# Mutations in a minibinder against ribosomal protein bS6

The target was small ribosomal subunit protein bS6 from Chloroflexota.

Target sequence: MRDYELVAIISPEVDEEGMSKIVEKVTQSINSRGGAVEEIKDWGKRRLAYPVRKFMDAEYIVARFKLMPKAIKELEREIGASGDILRYLVVNVSG

Starting binder: MSEEEKRKRQKELSVRILNKVKRIFEKGYEPSESFMDEMEGGLDNPPEGADLFDLVLTYLAKIAEENNVPEEFLRLLKEALEELEELKELLMQ

The two are predicted to dock like this:
């Protein structure tokens, strides 16, 4: 088990209910692989460096979690398949 | 600036940013292999690269805001952010 952070930018078309479903899906994706989500924070809407699918803004969420390193690629594949997650970054923050 | 010169400058900036990001990460953070591969691929696709750089530099800026980070971290971050701004300007032309 290692400590990770996921930073994801979410389509601004997603409403509060949709955001809750994304958070639940990310949590389930981590838990089903034997991990644990410790915290999910909403960093709020931020301006994008370049328009993504015509959007100038996106909602940023940050999840702190534990997971086996070997499960990271599969987690990323599942996250990347979501149409509402425009971009993501996973960082090993163990230290 | 010609389209060729603009594309060359965009790639130069992207390489500079990526190298600074890598140097910052050597100080205790390890992005996933997949994200590093995407950033490397973005060197040949500057709009996508800029999105990835914006995401990672936003994250690193938040780390620097919330933690006491080394002076070199701050210097590299500031330089990379300035280069990203120039890259954005070129992409919007």
């Amino acid at each position: 088990m290692r400590d990770y952070e996921l930073v994801a930018i979410i389509s601004p078309e997603v409403d509060e209910e949709g955001m809750s479903k994304i958070v639940e899906k990310v949590t389930q994706s981590i838990n089903s692989r034997g991990g644990a989500v410790e915290e999910i924070k909403d960093w709020g809407k931020r301006r994008l460096a370049y328009p993504v699918r015509k959007f100038m803004d996106a909602e940023y969420i940050v999840a702190r979690f534990k997971l086996m390193p070997k499960a990271i690629k599969e987690l990323e594949r599942e996250i990347g398949a979501s149409g509402d997650i425009l971009r993501y970054l996973v960082v090993n923050v163990s230290g | 600036m010609s389209e060729e010169e603009k594309r060359k400058r965009q790639k130069e900036l992207s390489v500079r940013i990526l190298n600074k990001v890598k140097r910052i990460f050597e100080k205790g953070y390890e992005p996933s292999e997949s994200f590093m591969d995407e950033m490397e691929g973005g060197l040949d696709n500057p709009p996508e690269g800029a999105d990835l750089f914006d995401l990672v530099l936003t994250y690193l800026a938040k780390i620097a805001e919330e933690n006491n980070v080394p002076e070199e971290f701050l210097r590299l971050l500031k330089e990379a952010l300035e280069e990203l701004e120039e890259l954005k300007e070129l992409l919007m032309q």

All structures were computed, and each mutation's effect was inferred from the predicted interface rather than measured.

## The binder's loop and third helix

The first trial put threonine in place of Pro31 and histidine in place of Glu48, and predicted binding was on par with that of the starting binder. Thr31, in a loop, gained a hydrogen bond to the backbone of the target's Val90, while His48, like the glutamate, only grazed target Arg87. The start remained the working design.

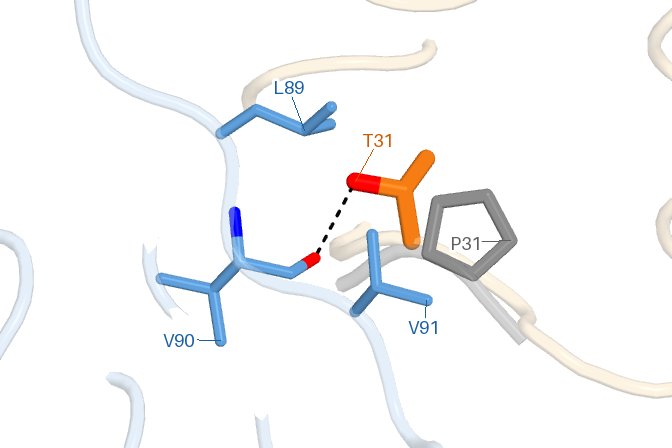
Threonine (orange) in place of binder Pro31 (gray), with target Leu89, Val90 and Val91 (blue). In every panel, a dashed line is a polar contact in that particular model; some don't hold up in repeat predictions, and the text doesn't count them.

Introduced into the binder's third helix, glutamine in place of Asp51 greatly improved predicted affinity. The aspartate had formed a salt bridge with target Arg87. Glutamine hydrogen-bonded to that arginine and to the backbone of target Pro51, and packed against target Val52 and Arg87. Its extra length and its amide, which can donate hydrogen bonds, probably suited this spot. Elsewhere, binder Glu38 and Glu48 gained salt bridges to Arg87 and binder Ala50 settled against target Tyr50, though binder Asp54 lost a hydrogen bond to target Tyr60. Gln51 was carried forward.

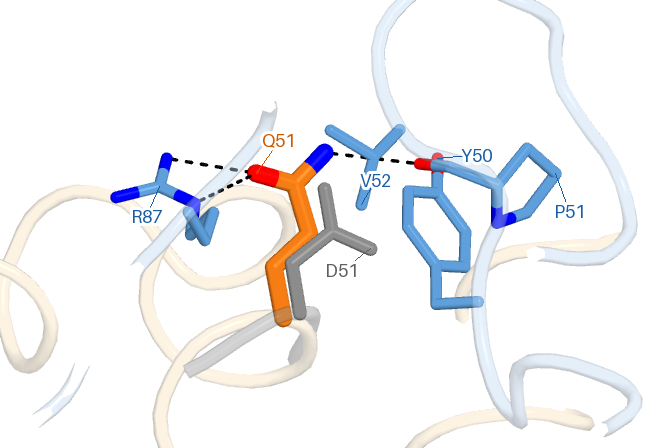
Glutamine in place of Asp51, with target Tyr50, Pro51, Val52 and Arg87.

Lysine in place of Ile63, together with valine in place of Lys88, was predicted to be favorable for binding. Isoleucine had scarcely reached target Glu5, whereas lysine formed a salt bridge with it. In the fourth helix, Val88 kept the contact with target Ala49 and added target Tyr50. Either the charge pairing or the nonpolar packing could have helped, and both mutations joined the working design.

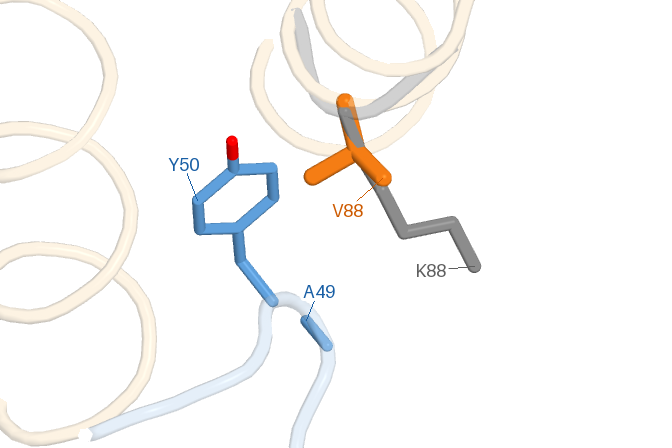
Valine in place of Lys88, with target Ala49 and Tyr50.

With tryptophan in place of Pro31 and tyrosine in place of Glu66, affinity was estimated to be lower than that of the working design. Pro31 had by now come to rest on target Leu89, but tryptophan only brushed target Val90, Val91 and Asn92. Tyr66 lost the glutamate's faint contacts with target Lys41 and Trp43. Binder Phe25 gained packing against target Val91, yet the bulky indole may have fitted the loop poorly. Neither mutation was tested alone or kept.

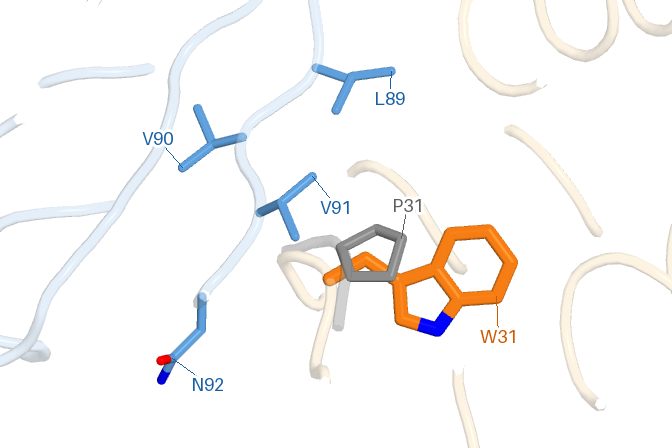
Tryptophan in place of Pro31, with target Leu89, Val90, Val91 and Asn92.

## Along the target's strands

The variant with methionine in place of Tyr29 had modelled binding on par with the working design. Tyrosine had skimmed the target from Val91 to Val93, and methionine packed against Val93. Binder Phe25, Gly28 and Ser32 also gained contacts, with no evident benefit, so Tyr29 stayed.

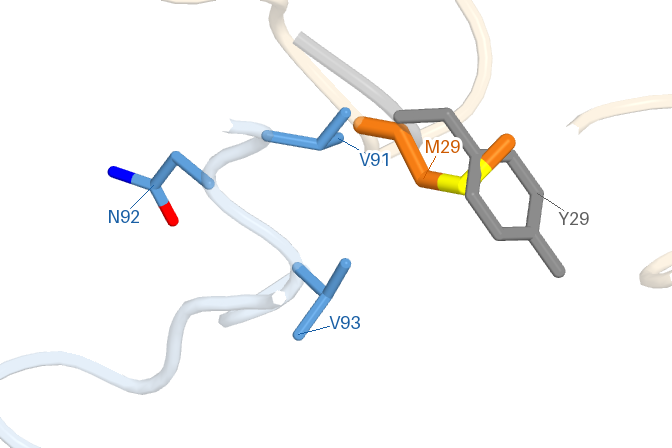
Methionine in place of Tyr29, with target Val91, Asn92 and Val93.

Valine in place of Thr58, in the third helix, conserved predicted affinity. The similarly shaped valine still leaned on target Tyr60 and also reached target Arg46, suggesting that threonine's hydroxyl was dispensable. The working design was unchanged.

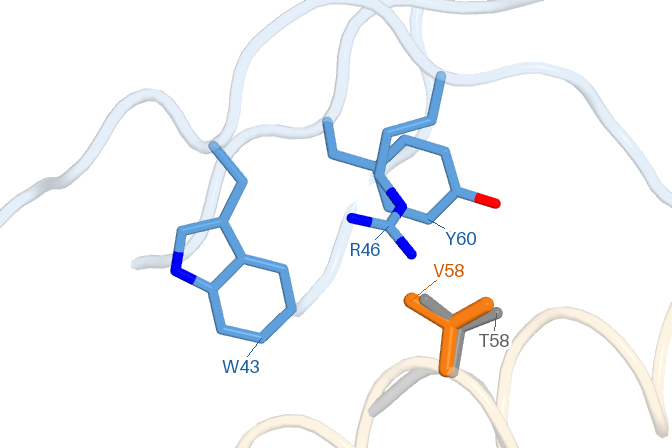
Valine in place of Thr58, with target Trp43, Arg46 and Tyr60.

Lysine in place of both Glu38 and Leu74 was computed to be neutral for binding. Position 38, in the second helix, traded its salt bridge with target Arg87 for a hydrogen bond to target Tyr88, while position 74 stayed off the interface. Binder Glu48 lost its bridge too, binder Ser34 lost a hydrogen bond to target Glu76, and binder Gln51 shifted its packing from Arg87 to target Tyr50. The contacts did not explain why so much change cost so little. Neither lysine was kept.

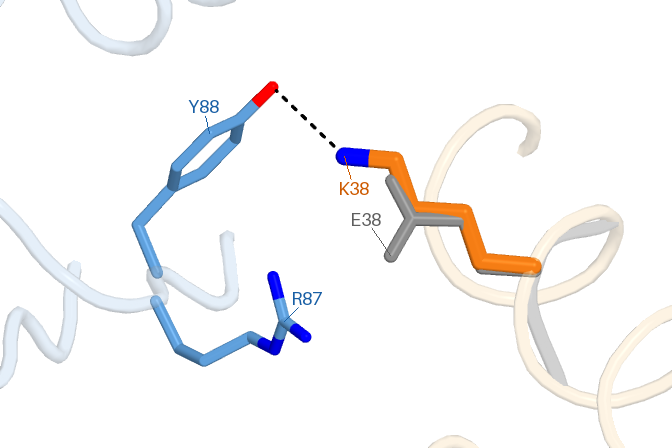
Lysine in place of Glu38, with target Arg87 and Tyr88.

With phenylalanine in place of both Glu30 and Tyr59, affinity was estimated to be close to that of the working design, which was retained. Phe59, in the third helix, lost tyrosine's hydrogen bond to target Glu5 but still lay against target Glu5, Val7, Leu89 and Val91. The ring seemed to matter more than the hydroxyl. Phe30 preserved a backbone hydrogen bond with target Asn92.

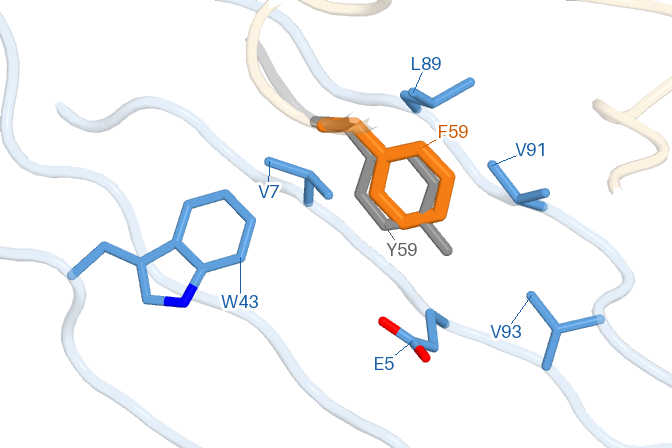
Phenylalanine in place of Tyr59, with target residues including Glu5, Val7, Leu89 and Val91.

The next trial assessed phenylalanine in place of Glu30 alone, and predicted binding again matched the working design. The bond to target Asn92 joined two backbones, which probably explained its indifference to the side chain. This also implied that Phe30 had not masked a penalty from Phe59. Glu30 stayed.

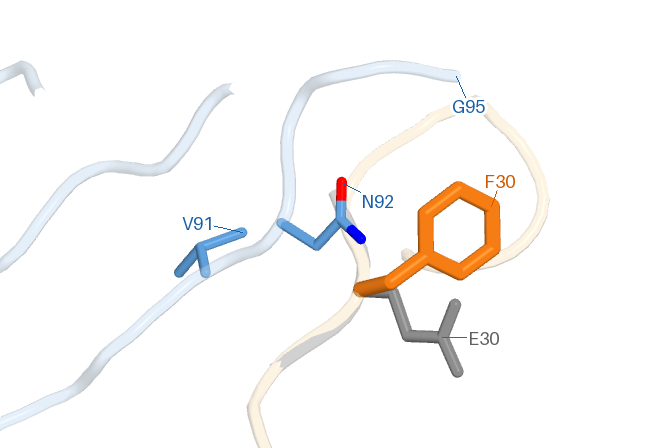
Phenylalanine in place of Glu30, with target Val91, Asn92 and Gly95.

## The third helix and its surroundings

Introduced together, tyrosine in place of Pro47 and histidine in place of Lys63 compromised predicted affinity and were dropped. Tyr47 rested on target Tyr50 as proline had, and binder Ser32 gained packing against target Val90. However, histidine, shorter than lysine and mostly uncharged, lost the salt bridge to target Glu5. That loss was a plausible cause, though the trial did not isolate it.

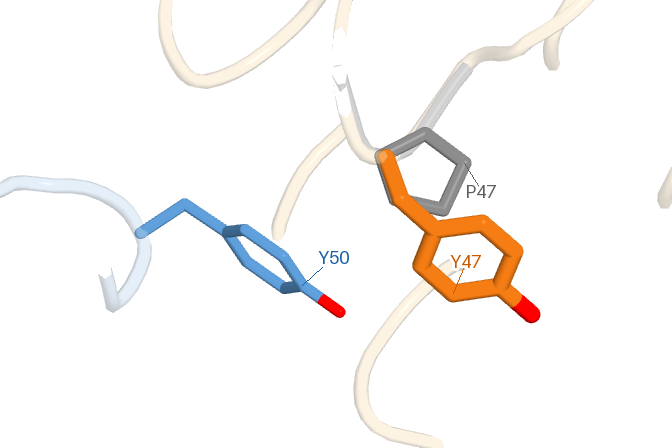
Tyrosine in place of Pro47, with target Tyr50.

Alanine in place of Ser14, with histidine in place of Tyr59, was predicted to be unfavorable for binding. Position 14 made no lasting target contact in either form. His59 kept the hydrogen bond to target Glu5 and the packing against target Val7 and Leu89, but no longer packed against Glu5 or target Val91. A smaller, more polar ring probably covered this largely nonpolar patch less well than tyrosine or phenylalanine. The pair was set aside.

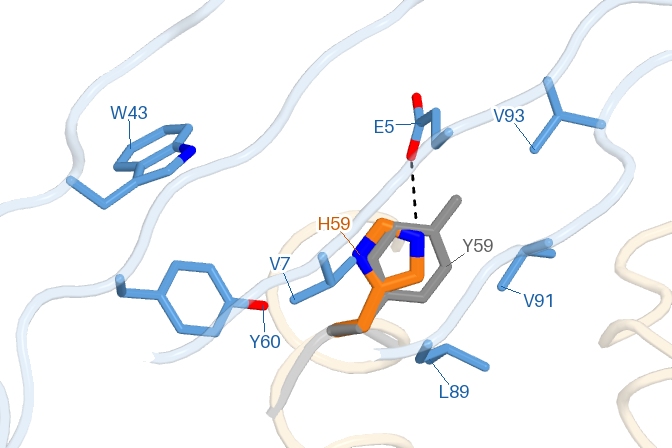
Histidine in place of Tyr59, with target residues including Glu5, Val7, Leu89 and Val91.

With aspartate in place of both Glu30 and Gln51, estimated affinity was lower than that of the working design, and neither was kept. Asp30 held the backbone bond to target Asn92. Asp51 touched target Val52 and formed a salt bridge with target Arg87, but the bond to target Pro51 vanished, as did binder Glu48's bridge to Arg87. Given the earlier single mutation there, position 51 was the likelier cause.

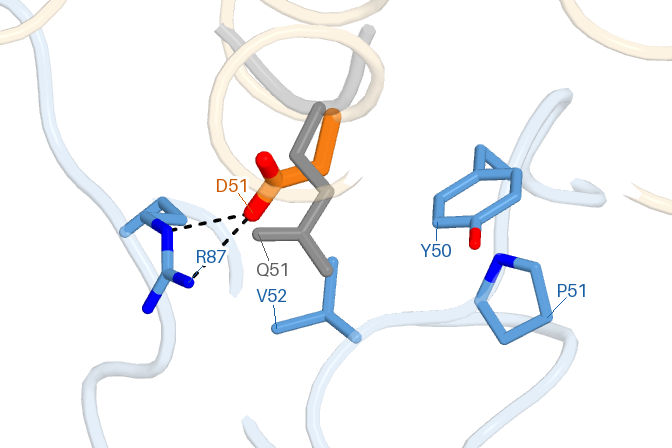
Aspartate in place of Gln51, with target Tyr50, Pro51, Val52 and Arg87.

For the variant with methionine in place of Gln10 and leucine in place of Met39, computed binding was level with the working design. Neither position, in the first and second helices respectively, steadily engaged the target before or after, and neither mutation was adopted.

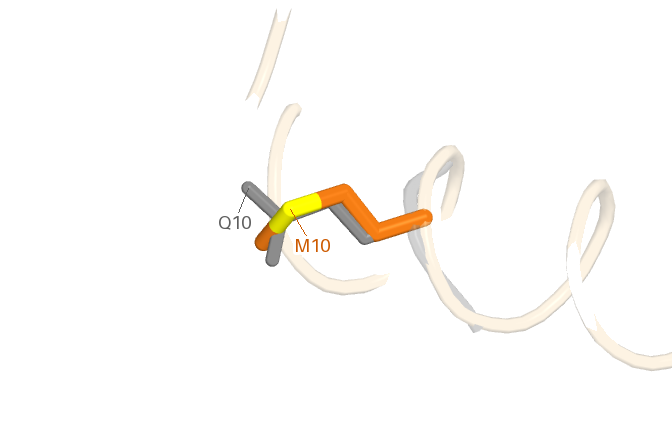
Methionine in place of Gln10, with no target residue near enough to draw.

Isoleucine in place of Glu48 conserved predicted affinity, although a salt bridge with target Arg87 dwindled to a glancing contact. That bridge appeared dispensable, perhaps because other binder residues also engaged the arginine. The working design kept Glu48.

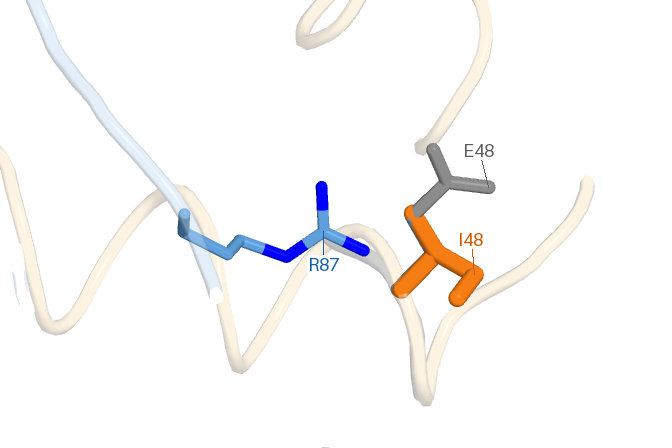
Isoleucine in place of Glu48, with target Arg87.

Arginine in place of Lys11, with lysine in place of Asn68, was modelled as neutral for binding. These sites, in the first helix and a loop, had no persistent target contact with either set of side chains. Neither mutation was carried forward.

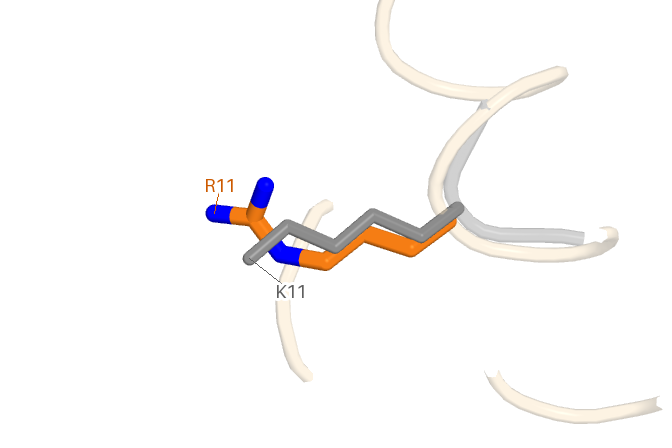
Arginine in place of Lys11, with no target residue near enough to draw.

## Around the target's Leu89

With tryptophan in place of Leu55, affinity was estimated to be far lower than that of the working design. From the third helix, leucine had nestled against target Val7, Arg87, Tyr88 and Leu89. Tryptophan reached all of these plus target Ile9 and Tyr60, but binder Gln51, Val56 and Tyr59 lost their packing against target Arg87, Leu89 and Val91, respectively. The large ring probably made its own contacts at its neighbors' expense. Leu55 stayed.

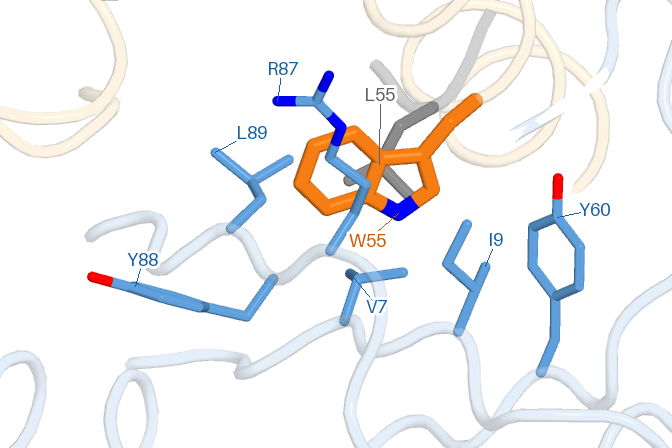
Tryptophan in place of Leu55, with target Val7, Ile9, Tyr60, Arg87, Tyr88 and Leu89.

The variant with arginine in place of Tyr29 and phenylalanine in place of Tyr59 had predicted binding on par with the working design and did not replace it. Arg29 lay against target Val93 and Gly95, in a region tyrosine had only skimmed. Phe59 again gave up the hydrogen bond to target Glu5 while preserving the ring's packing.

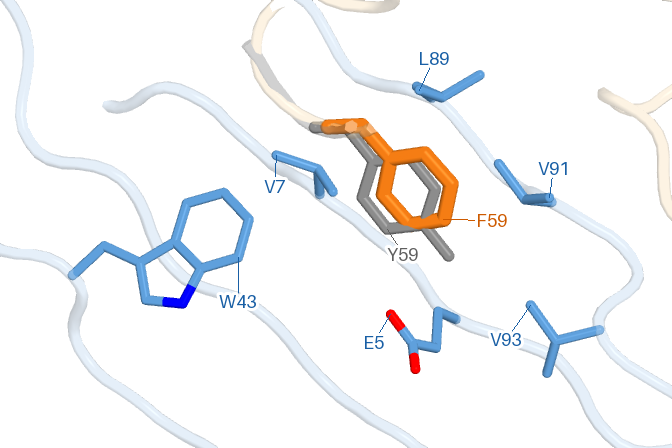
Phenylalanine in place of Tyr59, with target Glu5, Val7, Trp43, Leu89, Val91 and Val93.

Phenylalanine in place of Pro31 and tryptophan in place of Pro47 together compromised predicted affinity and were dropped. Trp47 maintained contact with target Tyr50, but binder positions 31 and 59 both lost their packing against target Leu89. New contacts from binder Phe25 and Ser32 evidently did not compensate. As with tryptophan earlier, bulk at position 31 was a suspect, though Trp47 could also have contributed.

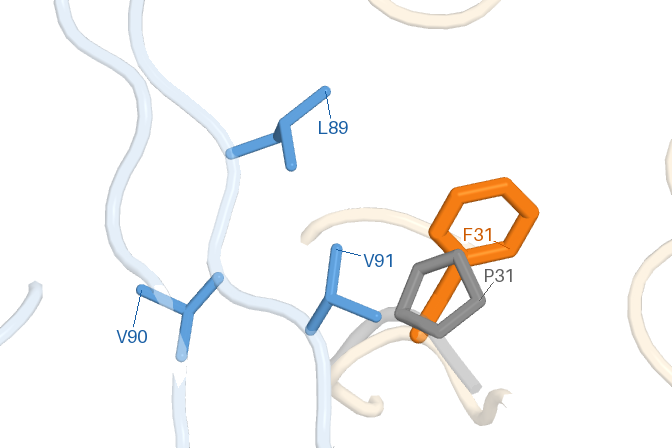
Phenylalanine in place of Pro31, with target Leu89, Val90 and Val91.

## The whole interface

The best design overall carried glutamine in place of Asp51, lysine in place of Ile63 and valine in place of Lys88. Its interface was confidently modelled, and its predicted binding was far stronger than that of the start.

Final binder: MSEEEKRKRQKELSVRILNKVKRIFEKGYEPSESFMDEMEGGLDNPPEGAQLFDLVLTYLAKKAEENNVPEEFLRLLKEALEELEELVELLMQ

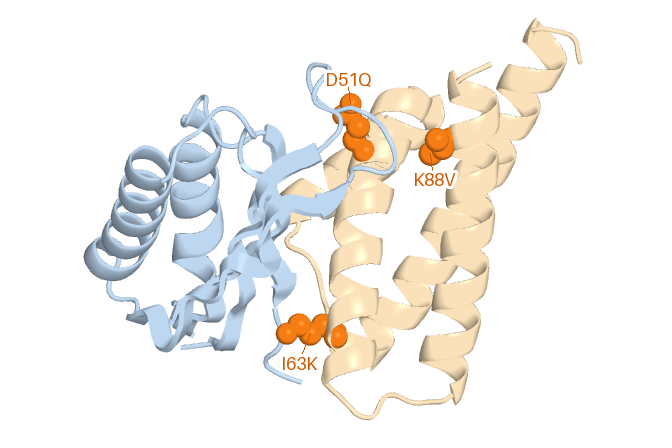
The final complex, with the target pale blue, the binder pale orange and side chains that differ from the start as orange spheres.

The predictions favored a binder whose third helix fitted closely against the target's strands. That meant a moderately sized nonpolar residue, leucine, at binder position 55, and tyrosine or phenylalanine at 59, over target Val7 and Leu89. The clearest gain came from glutamine at 51, whose neutral amide reached both target Arg87 and the backbone of target Pro51. Lysine at 63, facing target Glu5, and valine at 88, against target Ala49 and Tyr50, were favored as a pair. The binder's loop held the target's strand through backbone bonds from positions 30 and 32, and tolerated other side chains at 29 and 30.

The predictions disfavored tryptophan at binder position 55 and aspartate at 51. On the less certain evidence of paired mutations, they also argued against histidine at 59 or 63 and large aromatic rings at 31, and possibly at 47. Added contacts alone did not ensure better predicted binding, particularly when neighboring residues lost theirs.